The target is a protein from Xanthomonadaceae that contains a translation elongation factor EFTs/EF1B dimerisation domain, and the sequence here may be just one domain of it.

Target sequence: MNYTDRFIESYVHNGGIGVLIELGVSDPLIVKSDAFRQLAKDLAIHIAAMAPATVDDLMQQPFAKDPELTINKLVAMAADDFRDKIIILRFVRWSTEVQGPLQPEPPKSPAVIYNLRNPR

Starting design, a 91-residue minibinder: NELSEELLEEVMEMIREVIQKIIENPLSPGLLKMMLILFHIYLKEIKKVLKDANDDDDDDAEEKIKKIVKNFVVTAVQLYREHIRELEEKQ

A model of the two together, with the target as the first chain:
Amino acid sequence: MNYTDRFIESYVHNGGIGVLIELGVSDPLIVKSDAFRQLAKDLAIHIAAMAPATVDDLMQQPFAKDPELTINKLVAMAADDFRDKIIILRFVRWSTEVQGPLQPEPPKSPAVIYNLRNPR
Amino acid sequence: NELSEELLEEVMEMIREVIQKIIENPLSPGLLKMMLILFHIYLKEIKKVLKDANDDDDDDAEEKIKKIVKNFVVTAVQLYREHIRELEEKQ
């Protein structure tokens, strides 16, 4: 992976879905451009809508905004426009739907609440 | 601009009918949330085309909106089909 700088973008949908994505670039000036910031936001919203499991899955998905492009092609075209390399390093997608159906009633003792699983 | 308002309402009704059909056959609350995000993406794109046409006398705005609606339907169907496939694999 050839990158010297990183950029994190976020998207939250109505408190129910949250996304963070990290992009790598070689020229740190690119991350200040409106075009790059829009790409990062488009990717974060796409992840929220299309729920890819991994970066490899994400790269193969049709872009939610224009399904004639895959995410891989979208990123490659943007990288060409900037004359740089743009790499999707990682992402996380949280959803309040992760637990699925009904949960058991929590124990009466607060000590059983899973503090070790709290986000950082 | 009364033309762009009429077109926006017609497009919104078409999208609402697609979403209503999905709501009537809900497979999961998660799919509904994903479809609503998709709806908001496309609504924003349509509003942008209508705003630009009003500002710039753009006479191909209708064709741009037709393309956007086609892309919405394609993407929504793909998302729905993937959800069905995942449910069948759990069986």
């Amino acid at each position: 992976m050839n990158y010297t700088d990183r950029f994190i973008e976020s998207y939250v949908h109505n408190g129910g879905i949250g996304v963070l994505i990290e992009l790598g670039v070689s020229d740190p000036l690119i991350v200040k451009s409106d075009a790059f910031r829009q790409l990062a936001k488009d990717l974060a919203i796409h992840i929220a809508a299309m729920a890819p499991a991994t970066v490899d899955d994400l790269m193969q998905q049709p872009f939610a905004k224009d399904p004639e492009l895959t995410i891989n092609k979208l990123v490659a075209m943007a990288a060409d426009d900037f004359r740089d390399k743009i790499i999707i390093l990682r992402f996380v997608r949280w959803s309040t739907e992760v637990q699925g159906p009904l949960q058991p009633e929590p124990p009466k003792s607060p000590a059983v609440i899973y503090n070790l699983r709290n986000p950082r | 601009n009364e033309l762009s308002e009429e077109l926006l309402e017609e497009v919104m009704e078409m999208i609402r009918e697609v979403i209503q059909k999905i709501i009537e056959n809900p497979l999961s609350p998660g799919l509904l949330k994903m479809m609503l995000i998709l709806f908001h993406i496309y609504l924003k794109e349509i509003k942008k085309v209508l705003k630009d046409a009003n500002d710039d006398d753009d006479d191909d705005a209708e064709e741009k909106i037709k393309k956007i609606v086609k892309n919405f339907v394609v993407t929504a169907v793909q998302l729905y089909r993937e959800h069905i496939r995942e449910l069948e694999e759990k069986q």

The site takes in a target helix carrying I45, A48, A49 and M50, a strand carrying H13, and loops around K65 and E97. The binder faces it with its second and third helices. All structures and outcomes here are computed, with no experiment behind them. Replacement positions always refer to the binder.

## Trial 1

The replacements are Y to T at position 42, N to G at 71 and L to I at 79. Y42 hydrogen-bonds to the backbone of target A64 and K65, N71 rests on target P67, and L79 on target M50. The result is predicted to be a far looser binder than the start. No reliable pose emerges, so the contacts can't tell us why.

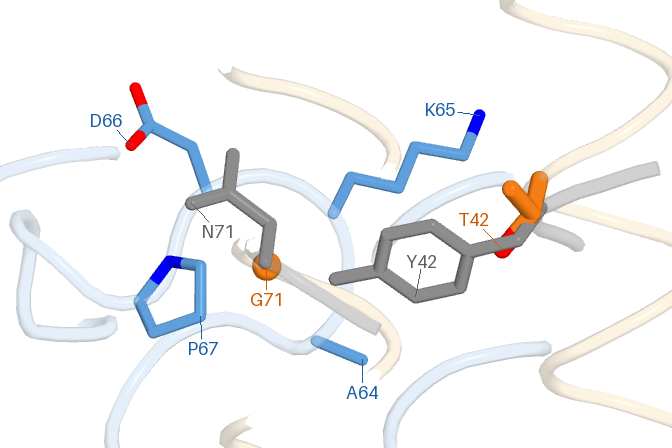
Y to T at 42 and N to G at 71 near target A64, K65 and P67, with old side chains gray, new ones orange and target residues blue. Here and below, any dashes link polar atoms that lie close in one sampled model; the text counts only contacts that most of the models share.

## Trial 2

Again from the start: P to G at position 29, D to P at 57 and N to G at 71. P29 grazes target E97, D57 has no lasting contact, and N71 rests on target P67. Per the model, recognition is probably badly impaired. The pose is again uncertain. Both trials put glycine, a poor helix former, at 71, which makes it a suspect in this background, though neither isolates it.

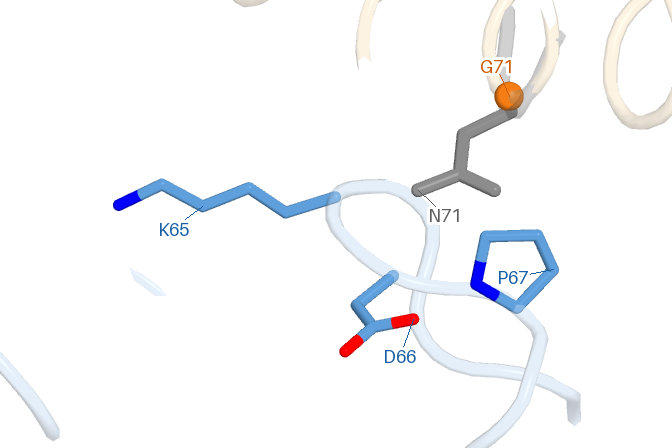
N to G at 71, overlaid on the starting pose, near target K65, D66 and P67.

## Trial 3

Next come G to E at position 30 and M to R at 34. G30 hardly reaches target E97, while M34 lies against target A49, M50 and A51. The predicted consequence is strengthened binding, and this becomes the best design so far.

E30 forms a salt bridge with target R93 and a hydrogen bond with target S95. R34 hydrogen-bonds to the backbone of target A49 and M50, at the end of a helix, where exposed carbonyls generally welcome a positive side chain. R34 also sits near the positive target R93, a repulsion that E30 may offset, so the pair could be working together.

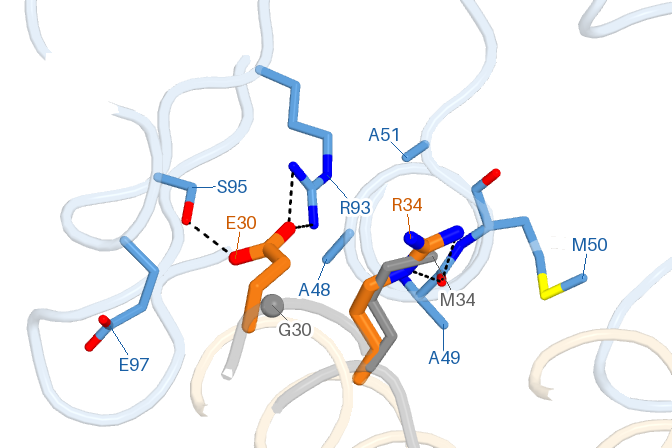
G to E at 30 and M to R at 34, with target A49, M50, R93 and S95.

## Trial 4

This trial has E to S at position 30, I to A at 41 and T to V at 75. E30 holds target R93 and S95, I41 packs against target I45 and K65, and T75 touches target M50. Here's the deal with this variant: it is predicted to bind worse.

S30 hydrogen-bonds to target E97 instead, and A41 scarcely reaches target I45. Losing the salt bridge and that packing probably outweighs the new contacts of V75 with target A64 and P67.

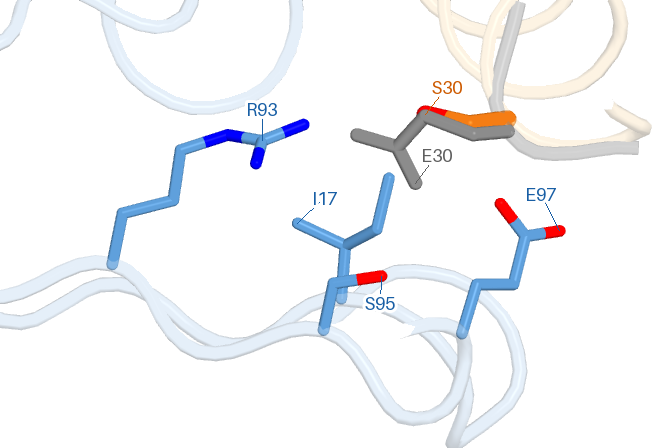
E to S at 30, with target R93, S95 and E97.

## Trial 5

Now it's E to Q at position 30, K to F at 33 and E to A at 45. Each old residue makes a salt bridge to the target: E30 with R93, K33 with E97 and E45 with K65. What this does to predicted binding is weaken it greatly.

F33 lies against target H13, G16 and I17, but all those bridges are gone. Their combined loss is a plausible cause, though they needn't matter equally.

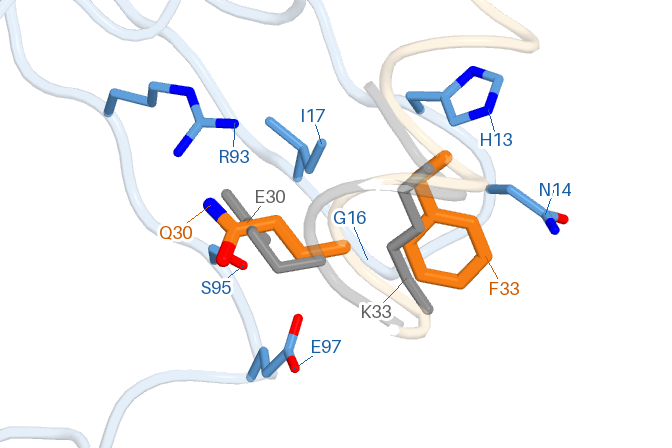
E to Q at 30 and K to F at 33, with target H13, I17, R93 and E97.

## Trial 6

The replacements are E to A at position 30, R to G at 34 and E to Y at 45. The old residues engage target R93 and S95, the backbone of target A49 and M50, and target K65, respectively. Modelled binding deteriorates sharply versus the best design so far. There is no dependable pose to inspect, but stripping so many polar anchors is a likely reason.

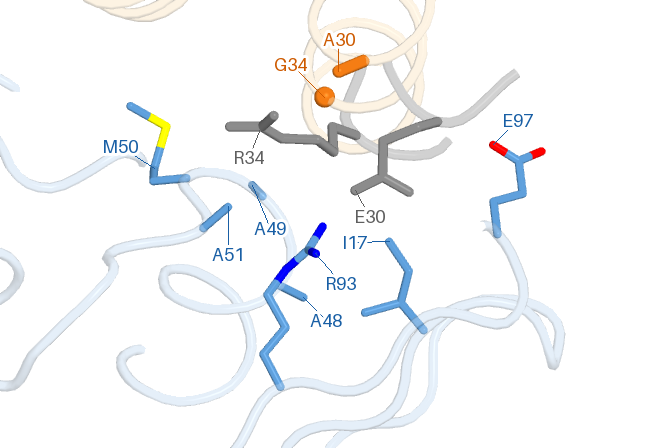
E to A at 30 and R to G at 34, with target A49, M50 and R93.

## Trial 7

Here we have K to L at position 33, L to D at 36 and T to M at 75. K33 touches target G16 and I17 and pairs with target E97, L36 only brushes target H13, and T75 touches target M50. The result is a tighter predicted binder, and it becomes the best design so far.

L33 keeps the packing on target G16 and I17 without the salt bridge, so that bridge looks dispensable. D36 hydrogen-bonds to target H13 and N14, and M75 reaches both target M50 and P67. Each side chain plausibly suits its polar or greasy surroundings, but the credit can't be divided.

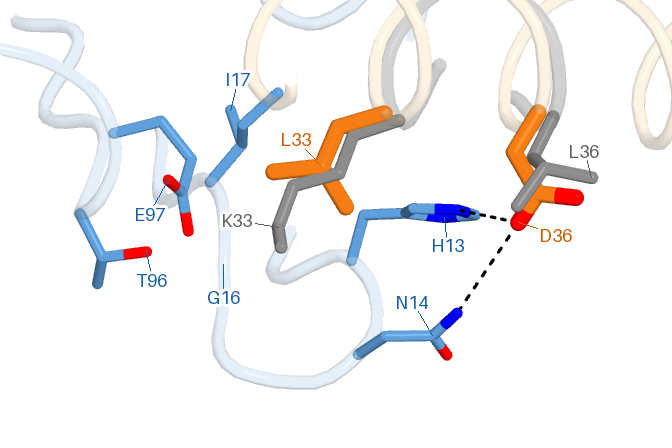
K to L at 33 and L to D at 36, with target H13, N14, G16 and I17.

## Trial 8

This one combines I to V at position 37, N to G at 71 and Q to I at 78. I37 sits against target Y11, H13, A48 and A49, N71 rests on target P67, and Q78 skims target P62. Per the model, recognition probably improves, and all three replacements are carried forward.

V37 trades target Y11 for I45, while G71 and I78 make only glancing contact. Binder R34, H40 and V74 gain packing on target A51, H13 and P67, respectively, so the smaller side chains may let the helices settle closer. Glycine at 71 is evidently acceptable in this background, whatever happened in trials 1 and 2.

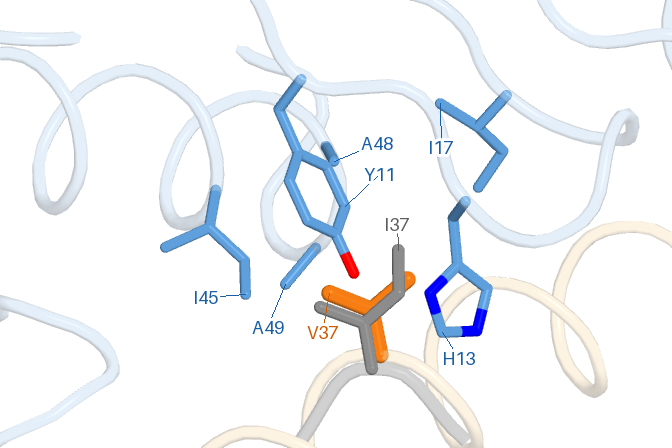
I to V at 37, with target Y11, H13, I45, A48 and A49.

## Trial 9

Next are E to K at position 2, P to G at 29 and E to K at 82. Only P29 has a steady contact, with target E97. The predicted consequence is preserved binding, so the best design so far stands.

G29 and K82 merely brush the target, and K2 makes no lasting contact. Binder R34 loses its backbone hydrogen bonds without apparent cost, which suggests they aren't essential.

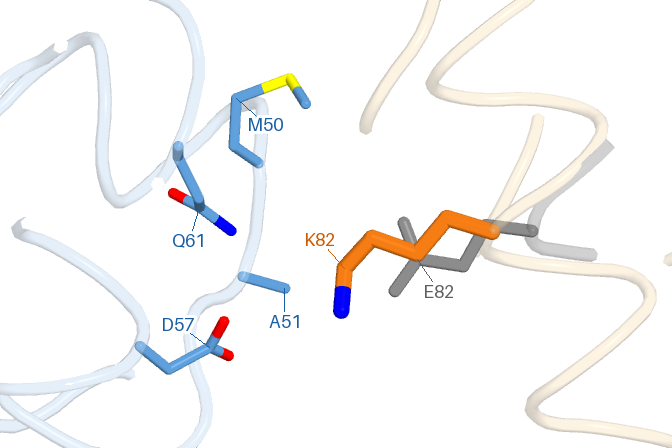
E to K at 82, with target M50, A51, D57 and Q61.

## Trial 10

The replacements are P to G at position 29, Y to T at 42 and E to A at 88. P29 touches target E97, Y42 packs and hydrogen-bonds at target A64 and K65, and E88 has no steady partner. So here's the deal: predicted binding is about the same.

T42 no longer holds the target loop, and G29 only grazes target E97. The tyrosine's contacts look impressive but seem optional in this design.

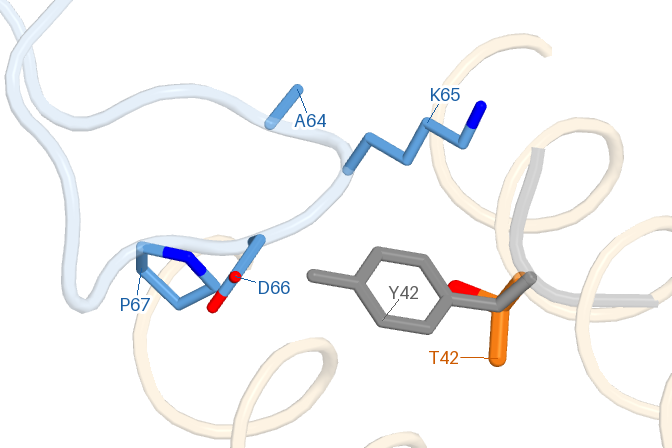
Y to T at 42, with target A64, K65 and P67.

## Trial 11

Now it's P to G at position 29, M to L at 35 and V to Y at 74. P29 touches target E97, M35 has no regular contact, and V74 rests on target P67. What this does to expected binding is leave it much as it is.

Y74 rests on the same proline and finds no new partner, so its extra bulk probably adds little. G29 and L35 have little or no contact.

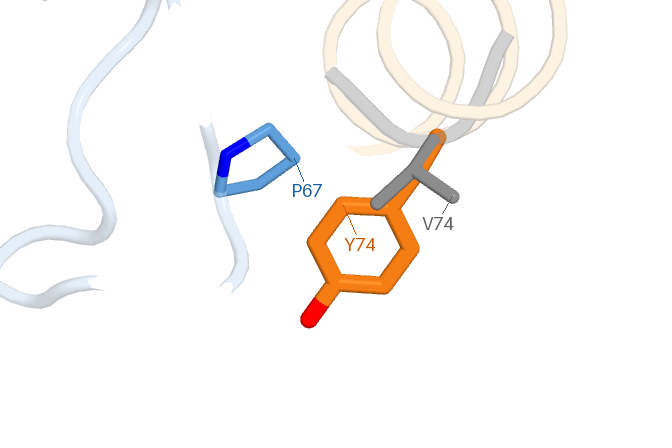
V to Y at 74, beside target P67.

## Trial 12

This trial pairs R to H at position 34 with Y to W at 42. R34 hydrogen-bonds to the backbone of target A49 and M50 and packs against target A49 and A51, while Y42 holds target A64 and K65. Modelled binding deteriorates versus the best design so far.

H34 keeps only a hydrogen bond to target A49, and W42 has no stable contact. Binder V37 and V74 also slip off target I45 and P67. Since trial 10 tolerates losing the Y42 contacts, the likelier cause is the lost arginine or a shift forced by the tryptophan.

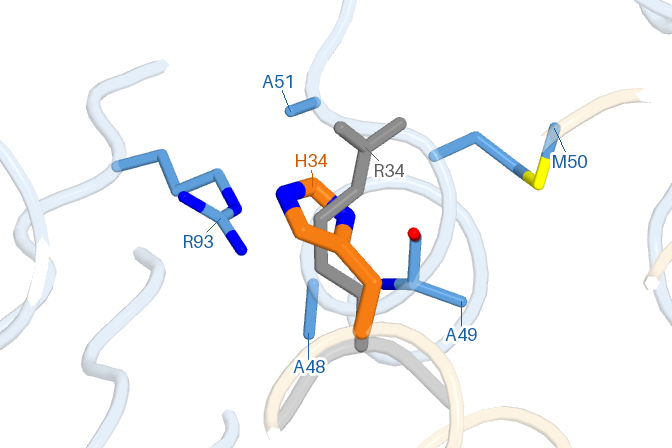
R to H at 34, with target A49, M50, A51 and R93.

## Trial 13

Here we have L to F at position 33, R to D at 34 and G to D at 71. L33 touches target G16, I17 and E97, R34 lies by target A49 and the like-charged R93, and G71 skims target P67. The result is predicted to be a much looser binder.

F33 keeps the same partners. D34 pairs with target R93, but binder E30 loses its hold on target R93 and S95, and D71 lands near the negative target D66. The new salt bridge probably just displaces an existing one, while the arginine's contacts vanish and a new repulsion appears.

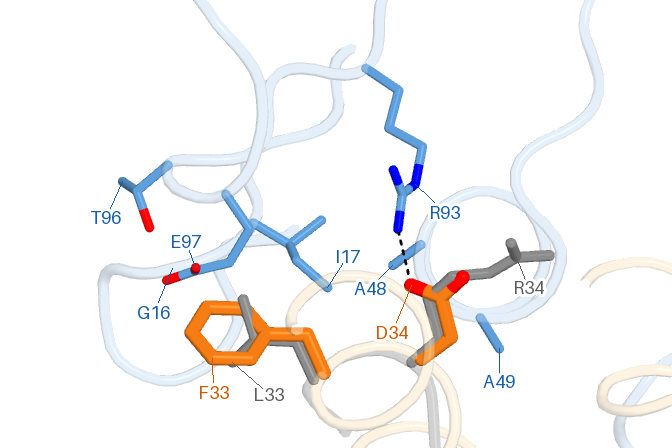
L to F at 33 and R to D at 34, with target I17, A49, R93 and E97.

## Trial 14

The replacements are L to I at position 79 and E to K at 82. L79 lies against target M50, and E82 has no persistent contact. Per the model, recognition probably stays intact.

I79 touches target A49 and M50, while K82 only brushes the surface. As in trial 9, which also has K82, binder R34 loses its backbone hydrogen bonds, perhaps because another positive charge is nearby.

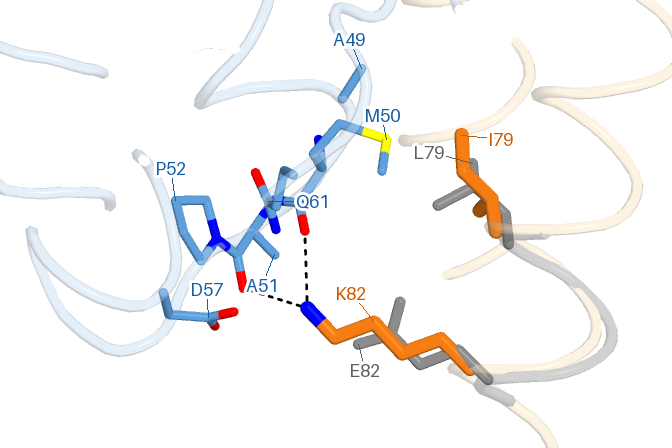
L to I at 79 and E to K at 82, with target A49, M50, D57 and Q61.

## Trial 15

Next are M to A at position 14, which has no steady target contact, and L to I at 79, which touches target M50. The predicted consequence is essentially unchanged binding. A14 stays out of the interface and I79 still meets target M50, so either branched hydrophobic residue seems to serve.

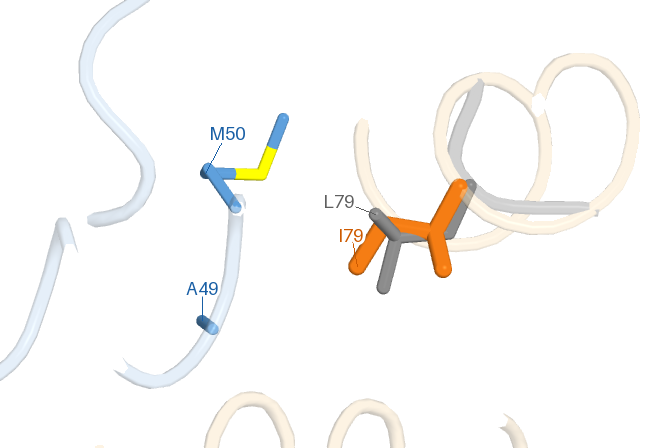
L to I at 79, with target A49 and M50.

## Trial 16

This one combines L to I at position 33, V to F at 37 and Y to R at 42. L33 touches target G16, I17 and E97, V37 nestles among target H13, I45, A48 and A49, and Y42 holds target A64 and K65. Here's the deal: the variant is predicted to bind far worse.

No trustworthy pose comes out, so any explanation is tentative. Phenylalanine may overfill a spot that accepts valine or isoleucine, and R42 could repel target K65.

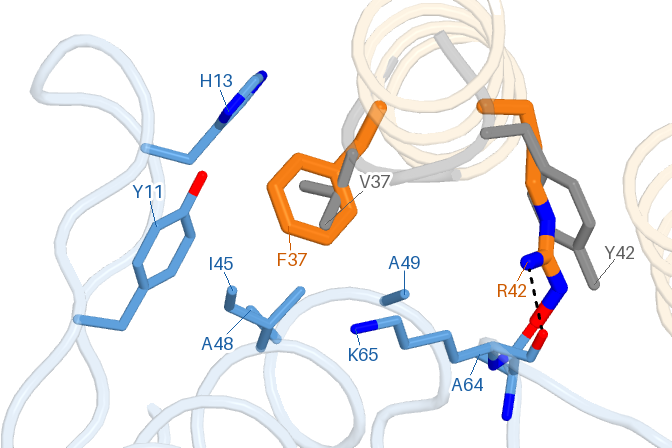
V to F at 37 and Y to R at 42, with target H13, I45, A48 and K65.

## Trial 17

Now it's Y to T at position 42 and K to R at 67. Y42 holds target A64 and K65, and K67 forms a salt bridge with target E68. What this does to predicted binding is leave it about level. T42 drops out of contact and R67 hardly reaches target E68, suggesting that neither original interaction carries much weight.

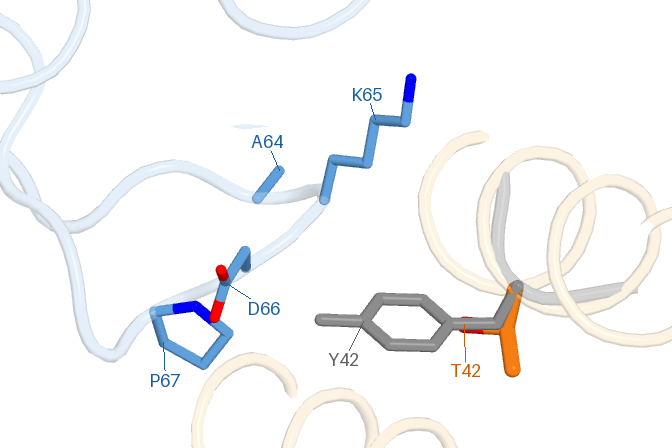
Y to T at 42, with target A64, K65, D66 and P67.

## Trial 18

The replacements are D to S at position 36, G to M at 71 and M to Y at 75. D36 hydrogen-bonds to target H13, G71 skims target P67, and M75 packs against target M50, P62, A64 and P67. Modelled binding deteriorates steeply versus the best design so far.

Locally things look fine: S36 keeps the hydrogen bond, M71 rests on target P67, and Y75 adds contact with target F63 and a hydrogen bond to the P62 backbone. But binder V37 and H40 lose target I45 and H13, so the added bulk may be levering the second helix away.

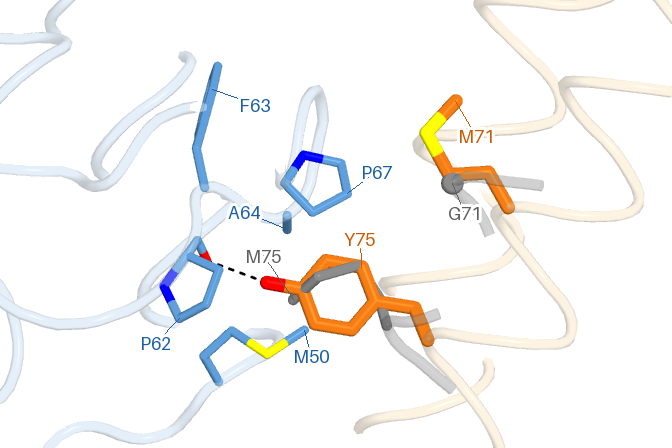
G to M at 71 and M to Y at 75, with target M50, P62, F63 and P67.

## What the target wants

The best design overall comes from trial 8 and carries the replacements of trials 3, 7 and 8. It is predicted to bind far better than the start, with a confidently modelled interface.

Final design: NELSEELLEEVMEMIREVIQKIIENPLSPELLLRMDVLFHIYLKEIKKVLKDANDDDDDDAEEKIKKIVKGFVVMAVILYREHIRELEEKQ

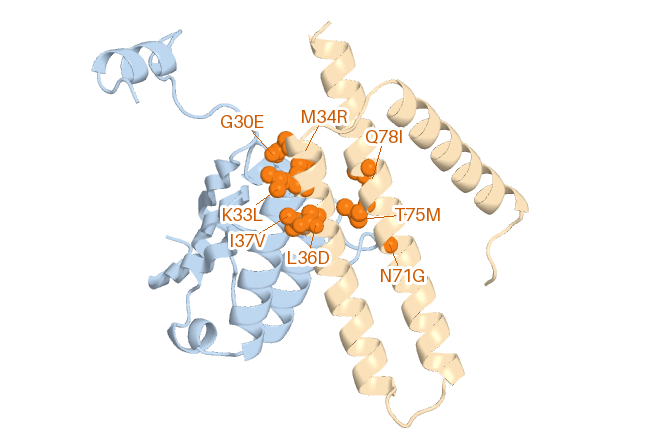
The final complex, with the target pale blue, the binder pale orange and side chains that differ from the start as orange spheres.

Most replacements come in groups, so the position-by-position advice is inferred. The predictions favor a nonpolar core on the binder: leucine at 33 against target G16 and I17, a compact valine at 37 among target H13, I45, A48 and A49, isoleucine at 41 on target I45, and flexible methionine at 75 between target M50 and P67. Leucine or isoleucine at 79 covers target M50.

Around that core, they favor glutamate at 30 for target R93 and S95, arginine at 34 by target A49 and M50, and aspartate at 36 for target H13. Glutamate at 45 is worth keeping for target K65. Positions 29, 74 and 82 accept the changes tried in the final design, as do threonine at 42 and arginine at 67.

The predictions argue against giving up E30 or R34, putting aromatic bulk at 37 or 75, and placing a large or acidic residue at 71 near target D66 and P67. Extra local contacts seem to be a poor trade when they unseat the rest of the interface.